Biochemist: The target is the ribonuclease VapC from Acidobacteriota: MTSILIDSDILIEVSRGRDAGLVTKWDSLARSQAVLVCSPVTVAELWHGARPQEHKILEDLFAVIQCVPIDLEIGRRAGDYLRVFAKSHSVELGDALIAATASLHGLELWTRNRRHYPMKGLAFF

The starting minibinder is: NPPTGGERAENEAQDERTIEEATGLMSAARSSAERRAASSSGEDRAELRREVFSLLSSLLRVLQGYWRARRARQ

A model of the two together, with the target as the first chain:
Amino acid sequence: MTSILIDSDILIEVSRGRDAGLVTKWDSLARSQAVLVCSPVTVAELWHGARPQEHKILEDLFAVIQCVPIDLEIGRRAGDYLRVFAKSHSVELGDALIAATASLHGLELWTRNRRHYPMKGLAFF
Amino acid sequence: NPPTGGERAENEAQDERTIEEATGLMSAARSSAERRAASSSGEDRAELRREVFSLLSSLLRVLQGYWRARRARQ
Repeated sequence: MTSILIDSDILIEVSRGRDAGLVTKWDSLARSQAVLVCSPVTVAELWHGARPQEHKILEDLFAVIQCVPIDLEIGRRAGDYLRVFAKSHSVELGDALIAATASLHGLELWTRNRRHYPMKGLAFF
Repeated sequence: NPPTGGERAENEAQDERTIEEATGLMSAARSSAERRAASSSGEDRAELRREVFSLLSSLLRVLQGYWRARRARQ
């Protein structure tokens, strides 16, 4: 069973009008056994931008797409990533936490910004 | 050009209808996901999974239009 970590830019990119590509990958997931998960980083980003009338939609979304918690080991790994890549690749804390989550849980990362994820051993969807 | 008072009111009414549609789609997706979690039939679970993904797909299309229109007005 493959688990896919959805980056915030995938959930937000619907505003960019790239429907065909998104629909095609989404349809492939619907026919597969893949599990969709997200990060608390993604939750924070969506919640920060949300207006009160959007809260219900987001609460229901978070109930369907389960969140992988950030623990000590993920935090430590993210710190290691920042030490190596923050300056060279402009990796920010959110990127590092997402990468660490994917790395430690063996998740495939679904993102439109692969340049933010120079870490070796990451699998991408 | 910034919208007129009539256009602003119309935009807000459209936004409300879009949010209402998206809320309904997401509520349906959550309901189907909860029914799937409670189901022990492999066939029912697969059908409910496809239903959840179909509803989420519709939701993303609705939200894409809404967010694009909102961004264009900023």

Structural biologist: All structures and binding effects here are computed by a model, not measured.

Biochemist: What do F53V and L60F do in the binder's second helix?

Structural biologist: Their predicted effect is negative. F53 lies against target W26, L29, A30 and L36, and L60 against V14 and W26, but the variant cannot be placed reliably. Valine may underfill that hydrophobic patch, or phenylalanine may crowd its site. We keep the starting design.

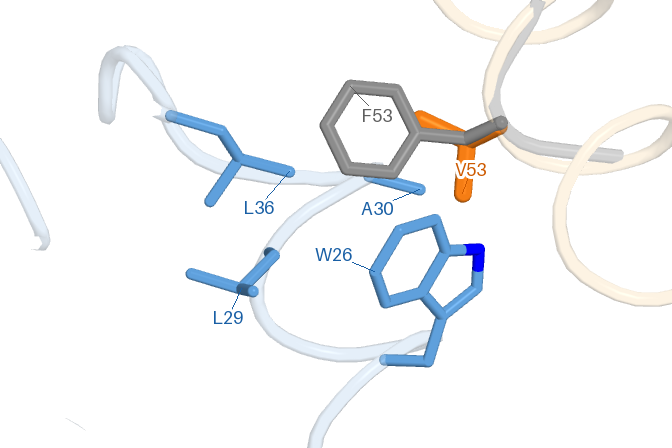
F53V overlaid on the earlier pose near target W26, L29, A30 and L36, with the old side chain gray, the new orange and the target blue. Each close-up shows one of several predicted models, with close polar atoms joined by dashes; the text counts only contacts that most of the models share.

Biochemist: And M26A, in the first helix, with F53Y?

Structural biologist: That is a far better predicted binder. Binder A26 retains target I57 but gives up methionine's contacts with D60, L61 and V64. Y53 covers the same hydrophobic patch, though without the backbone hydrogen bond to target W26. Binder L56, L60 and L63 now reach target V64, L11 and I57, respectively, so the helices may settle differently. Neither edit can take sole credit, and both enter the current lead.

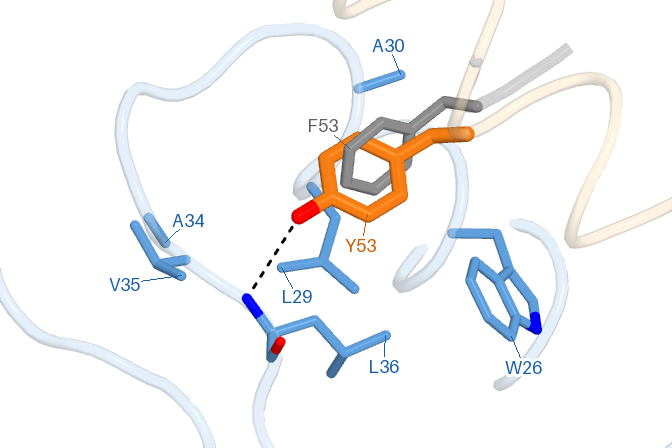
F53Y beside target W26, L29, A30 and L36.

Biochemist: What about R70Y, near the end of the second helix?

Structural biologist: It is predicted to be strongly deleterious. R70 forms a salt bridge with target E54 and a hydrogen bond to the G49 backbone, despite sitting near positively charged R51. Tyrosine keeps the hydrogen bond but loses the salt bridge, which probably matters.

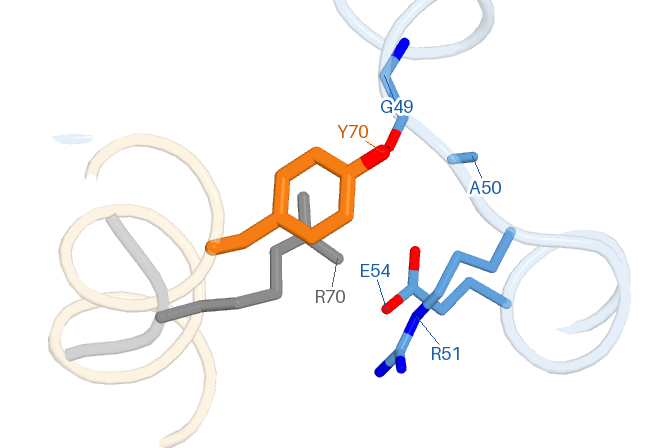
R70Y beside target G49, R51 and E54.

Biochemist: And R70K, which keeps the charge?

Structural biologist: It is a poorer predicted binder, though less drastically. Lysine loses both the E54 and G49 interactions while remaining near target R51. Arginine's reach and branched tip seem to count alongside its charge, so R70 stays.

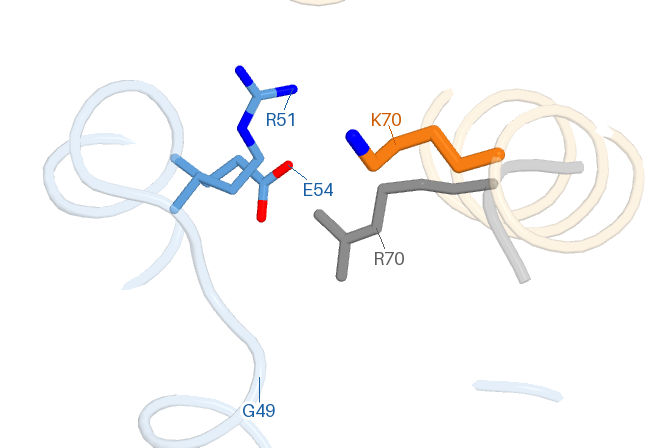
R70K beside target G49, R51 and E54.

Biochemist: How does Q64F fare in the second helix?

Structural biologist: The predicted effect is positive, and it joins the current lead. Glutamine hydrogen-bonds to the backbone of target I10 and L11, while phenylalanine rests against I12, S15 and L46. Covering that largely nonpolar surface apparently outweighs the lost bonds.

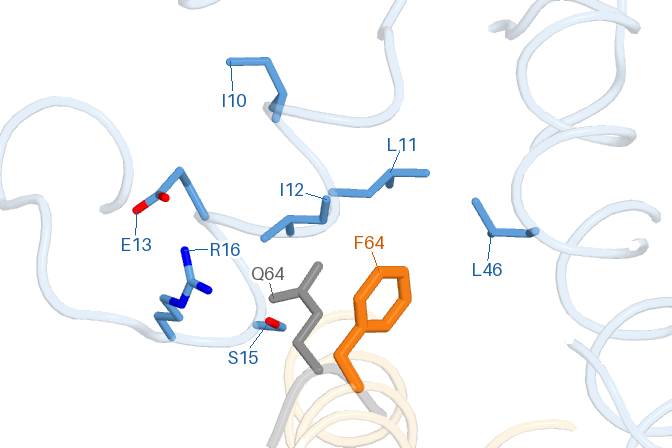
Q64F beside target I10, L11, I12, S15 and L46.

Biochemist: What happens with R50E and L60V in that helix?

Structural biologist: Together they make a much poorer predicted binder and are dropped. Binder E50 keeps target A30 but loses R31, and V60 keeps L11 and S15 but loses V14. Either the charge reversal or valine's weaker helix preference could contribute.

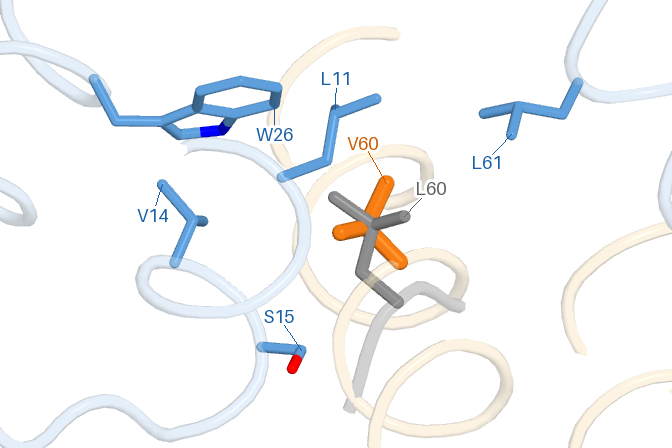
L60V beside target L11, V14 and S15.

Biochemist: And Y66H, further along?

Structural biologist: It is predicted to be neutral. Tyrosine hydrogen-bonds to target E54, which histidine only grazes. Binder W67 gains contacts with target A50 and E54, perhaps compensating. The current lead keeps Y66.

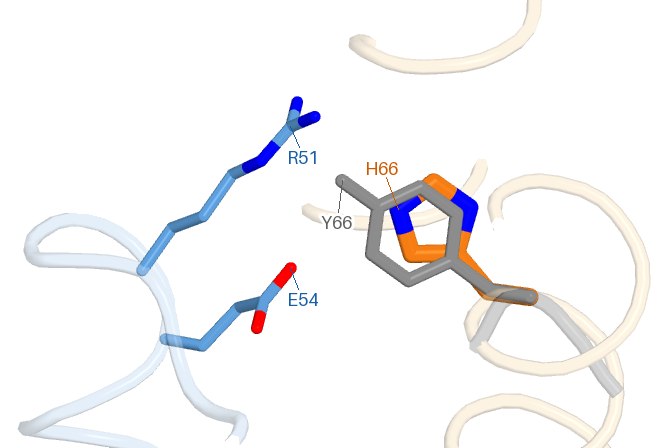
Y66H beside target R51 and E54.

Biochemist: What about A22K, in the first helix, with R70F?

Structural biologist: The predicted effect is strongly negative, leaving no trustworthy pose. Phenylalanine cannot supply R70's salt bridge to target E54, and lysine puts a long, charged chain where alanine meets target I57. Either could be responsible.

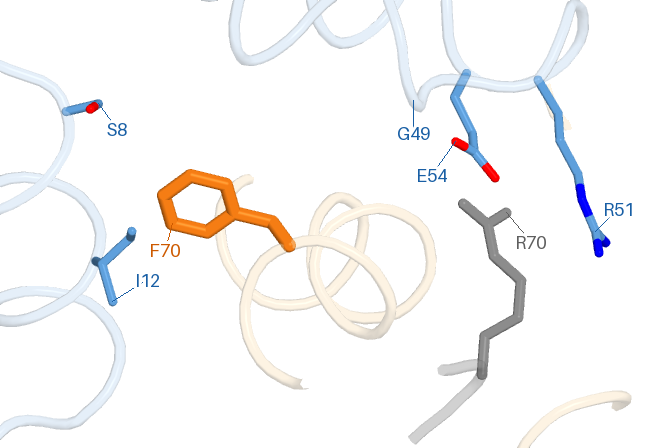
R70F overlaid on the earlier pose near target G49, R51 and E54.

Biochemist: And A22T with V52P?

Structural biologist: This pair is predicted to be highly deleterious, and its placement is uncertain. Binder V52 only brushes target V64, but proline could disrupt the second helix right beside Y53. Threonine might also fit poorly against target I57.

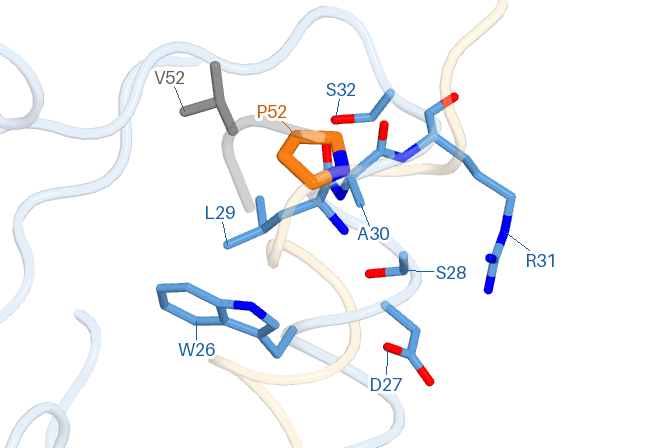
V52P overlaid on the earlier pose near target W26, L29 and A30.

Biochemist: What does R30Y do in the first helix?

Structural biologist: It gives a far poorer predicted binder, with no dependable docking. Binder R30 lies against target D60 and A63 and forms a salt bridge with D60. Removing that charge pairing is a likely cause.

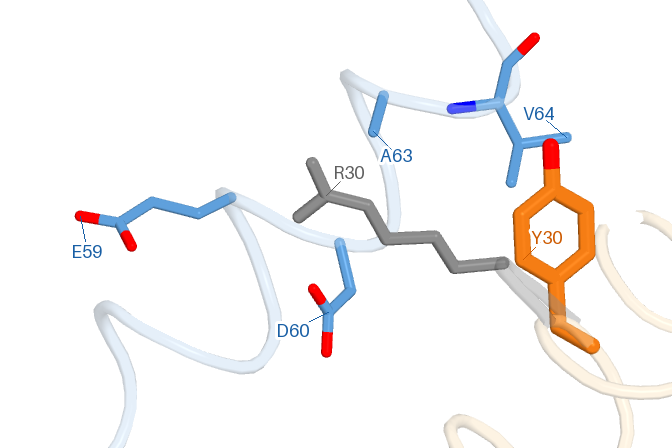
R30Y overlaid on the earlier pose near target D60 and A63.

Biochemist: How about R61S in the second helix?

Structural biologist: Its predicted effect is strongly negative, and the pose becomes unreliable. Binder R61 hardly meets target S15, so the contacts don't explain this.

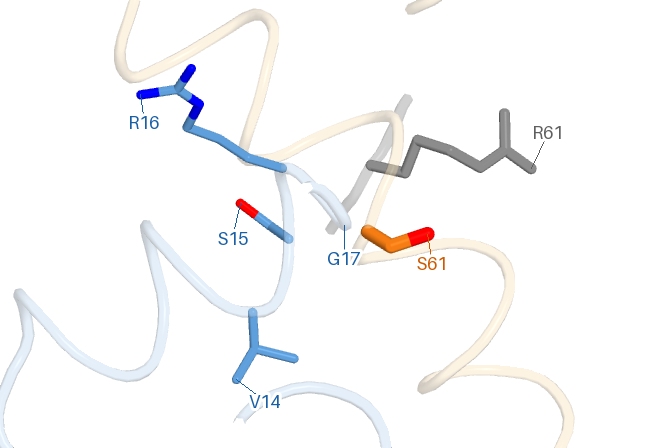
R61S beside target V14, S15, R16 and G17.

Biochemist: And nearby L59E?

Structural biologist: It is predicted to be severely deleterious, again without a credible pose. Binder L59 sits against target L61, and burying a carboxylate at that hydrophobic contact would probably be costly.

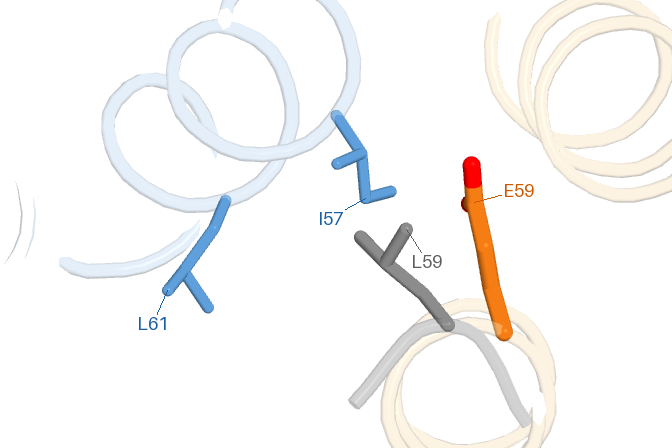
L59E beside target I57 and L61.

Biochemist: What about I19W in the first helix?

Structural biologist: That is a poorer predicted binder. Isoleucine nestles against target E54 and I57, and tryptophan trades this for a hydrogen bond to the Q53 backbone. Binder A22 also loses I57, suggesting the large ring disturbs the local fit. I19 stays.

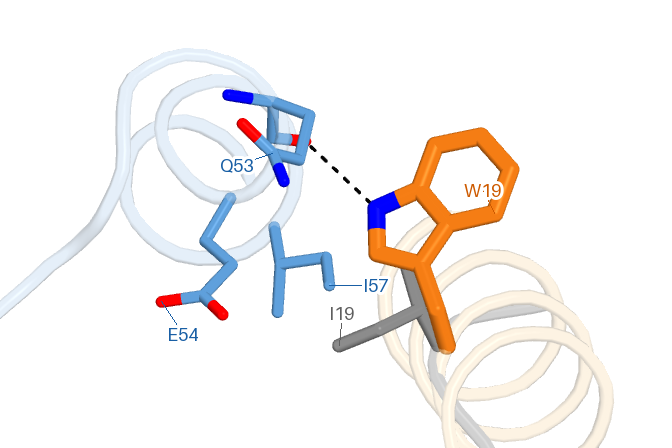
I19W beside target Q53, E54 and I57.

Biochemist: And A33I with R49S, one in each helix?

Structural biologist: The predicted effect is negligible, so neither is adopted. Binder I33 touches target V64 just as alanine does. S49 replaces arginine's hydrogen bonds to the backbone of target L29, S32 and A34 with a bond to A30. Binder Y53 gains a hydrogen bond to target A34, possibly offsetting the loss.

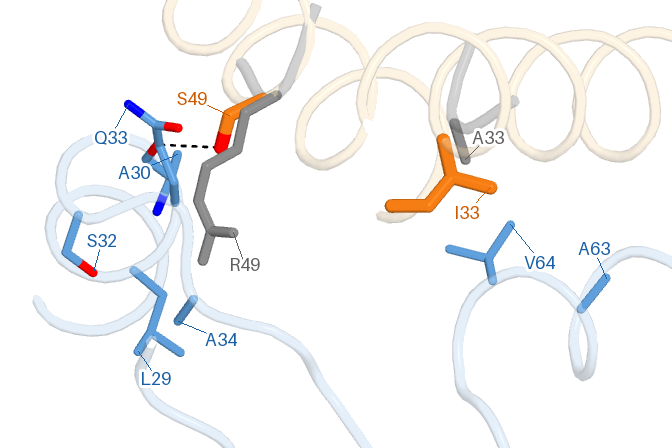
R49S and A33I beside target L29, A30, S32, A34 and V64.

Biochemist: What do R36Y and L60A do?

Structural biologist: They are predicted to be neutral and aren't carried forward. Binder position 36 skims target Q33 with either residue. A60 keeps target S15 but loses L11 and V14, so leucine's bulk seems dispensable. The earlier R50E and L60V setback is therefore hard to blame on a smaller side chain at 60 alone.

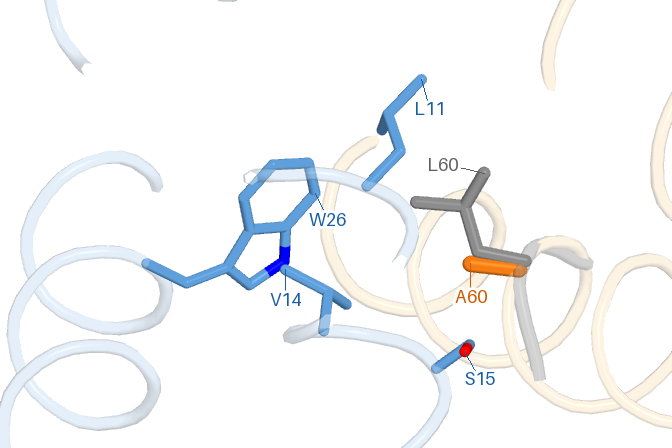
L60A beside target L11, V14 and S15.

Biochemist: How does R49E fare?

Structural biologist: It is neither a better nor a poorer predicted binder. Glutamate loses arginine's hydrogen bonds to the target backbone and just touches A30. Those bonds evidently add little, perhaps because water can replace them. R49 remains.

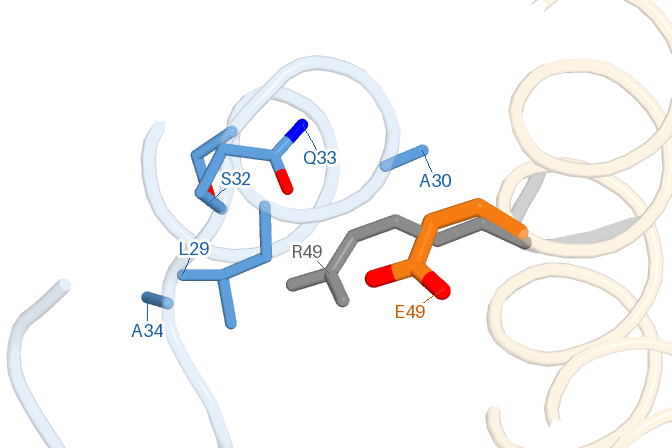
R49E beside target L29, A30, S32, Q33 and A34.

Biochemist: And R50K next to it?

Structural biologist: The predicted effect is neutral, so the current lead stands. Lysine keeps target A30 and loses R31, as glutamate does. The R31 contact thus looks expendable, although positive charge here may still help.

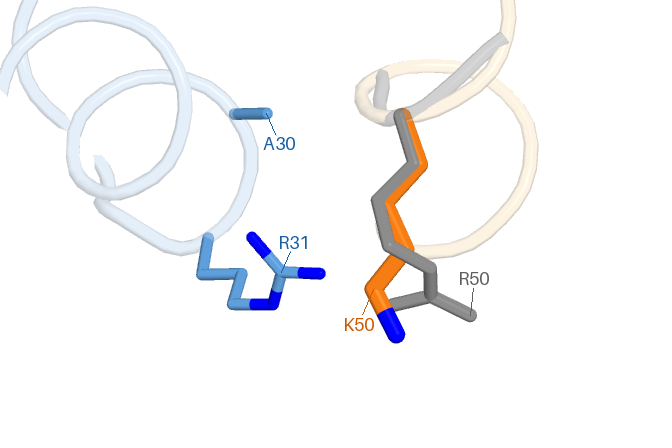
R50K beside target A30 and R31.

Biochemist: Which design is best overall?

Structural biologist: The one carrying M26A, F53Y and Q64F, a far better predicted binder than the start, with a confidently modelled interface: NPPTGGERAENEAQDERTIEEATGLASAARSSAERRAASSSGEDRAELRREVYSLLSSLLRVLFGYWRARRARQ

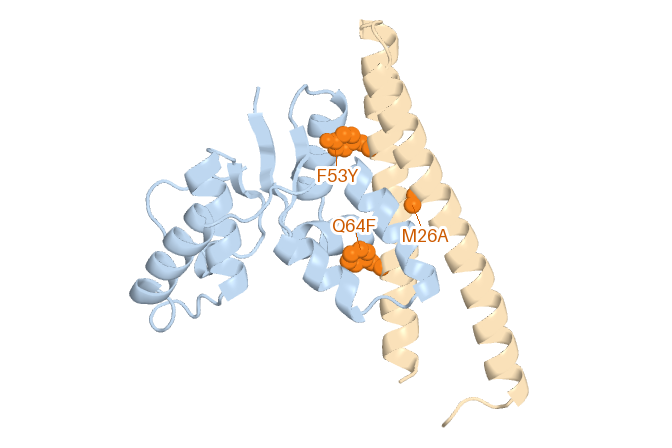
The final complex, with the target pale blue, the binder pale orange and the changed side chains as orange spheres.

Biochemist: So what does this target want from a binder?

Structural biologist: The predictions favor hydrophobic packing flanked by well-placed arginines. On the binder, that means F64 against target I12 and L46, L59 against L61, and I19 against I57. Y53 over target W26, L29 and A30 is favored together with a small residue at binder position 26. Binder R30 and R70 pair with target D60 and E54, and R61 is worth keeping for reasons that remain unclear.

Binder positions 49 and 66 look more tolerant, as do 33, 36 and 60 in certain combinations. The predictions argue against replacing the salt-bridging arginines, even with lysine at 70, and against glutamate at 59 or tryptophan at 19. Proline within the second helix and larger residues at 22 are also suspect, though they appear only alongside other edits.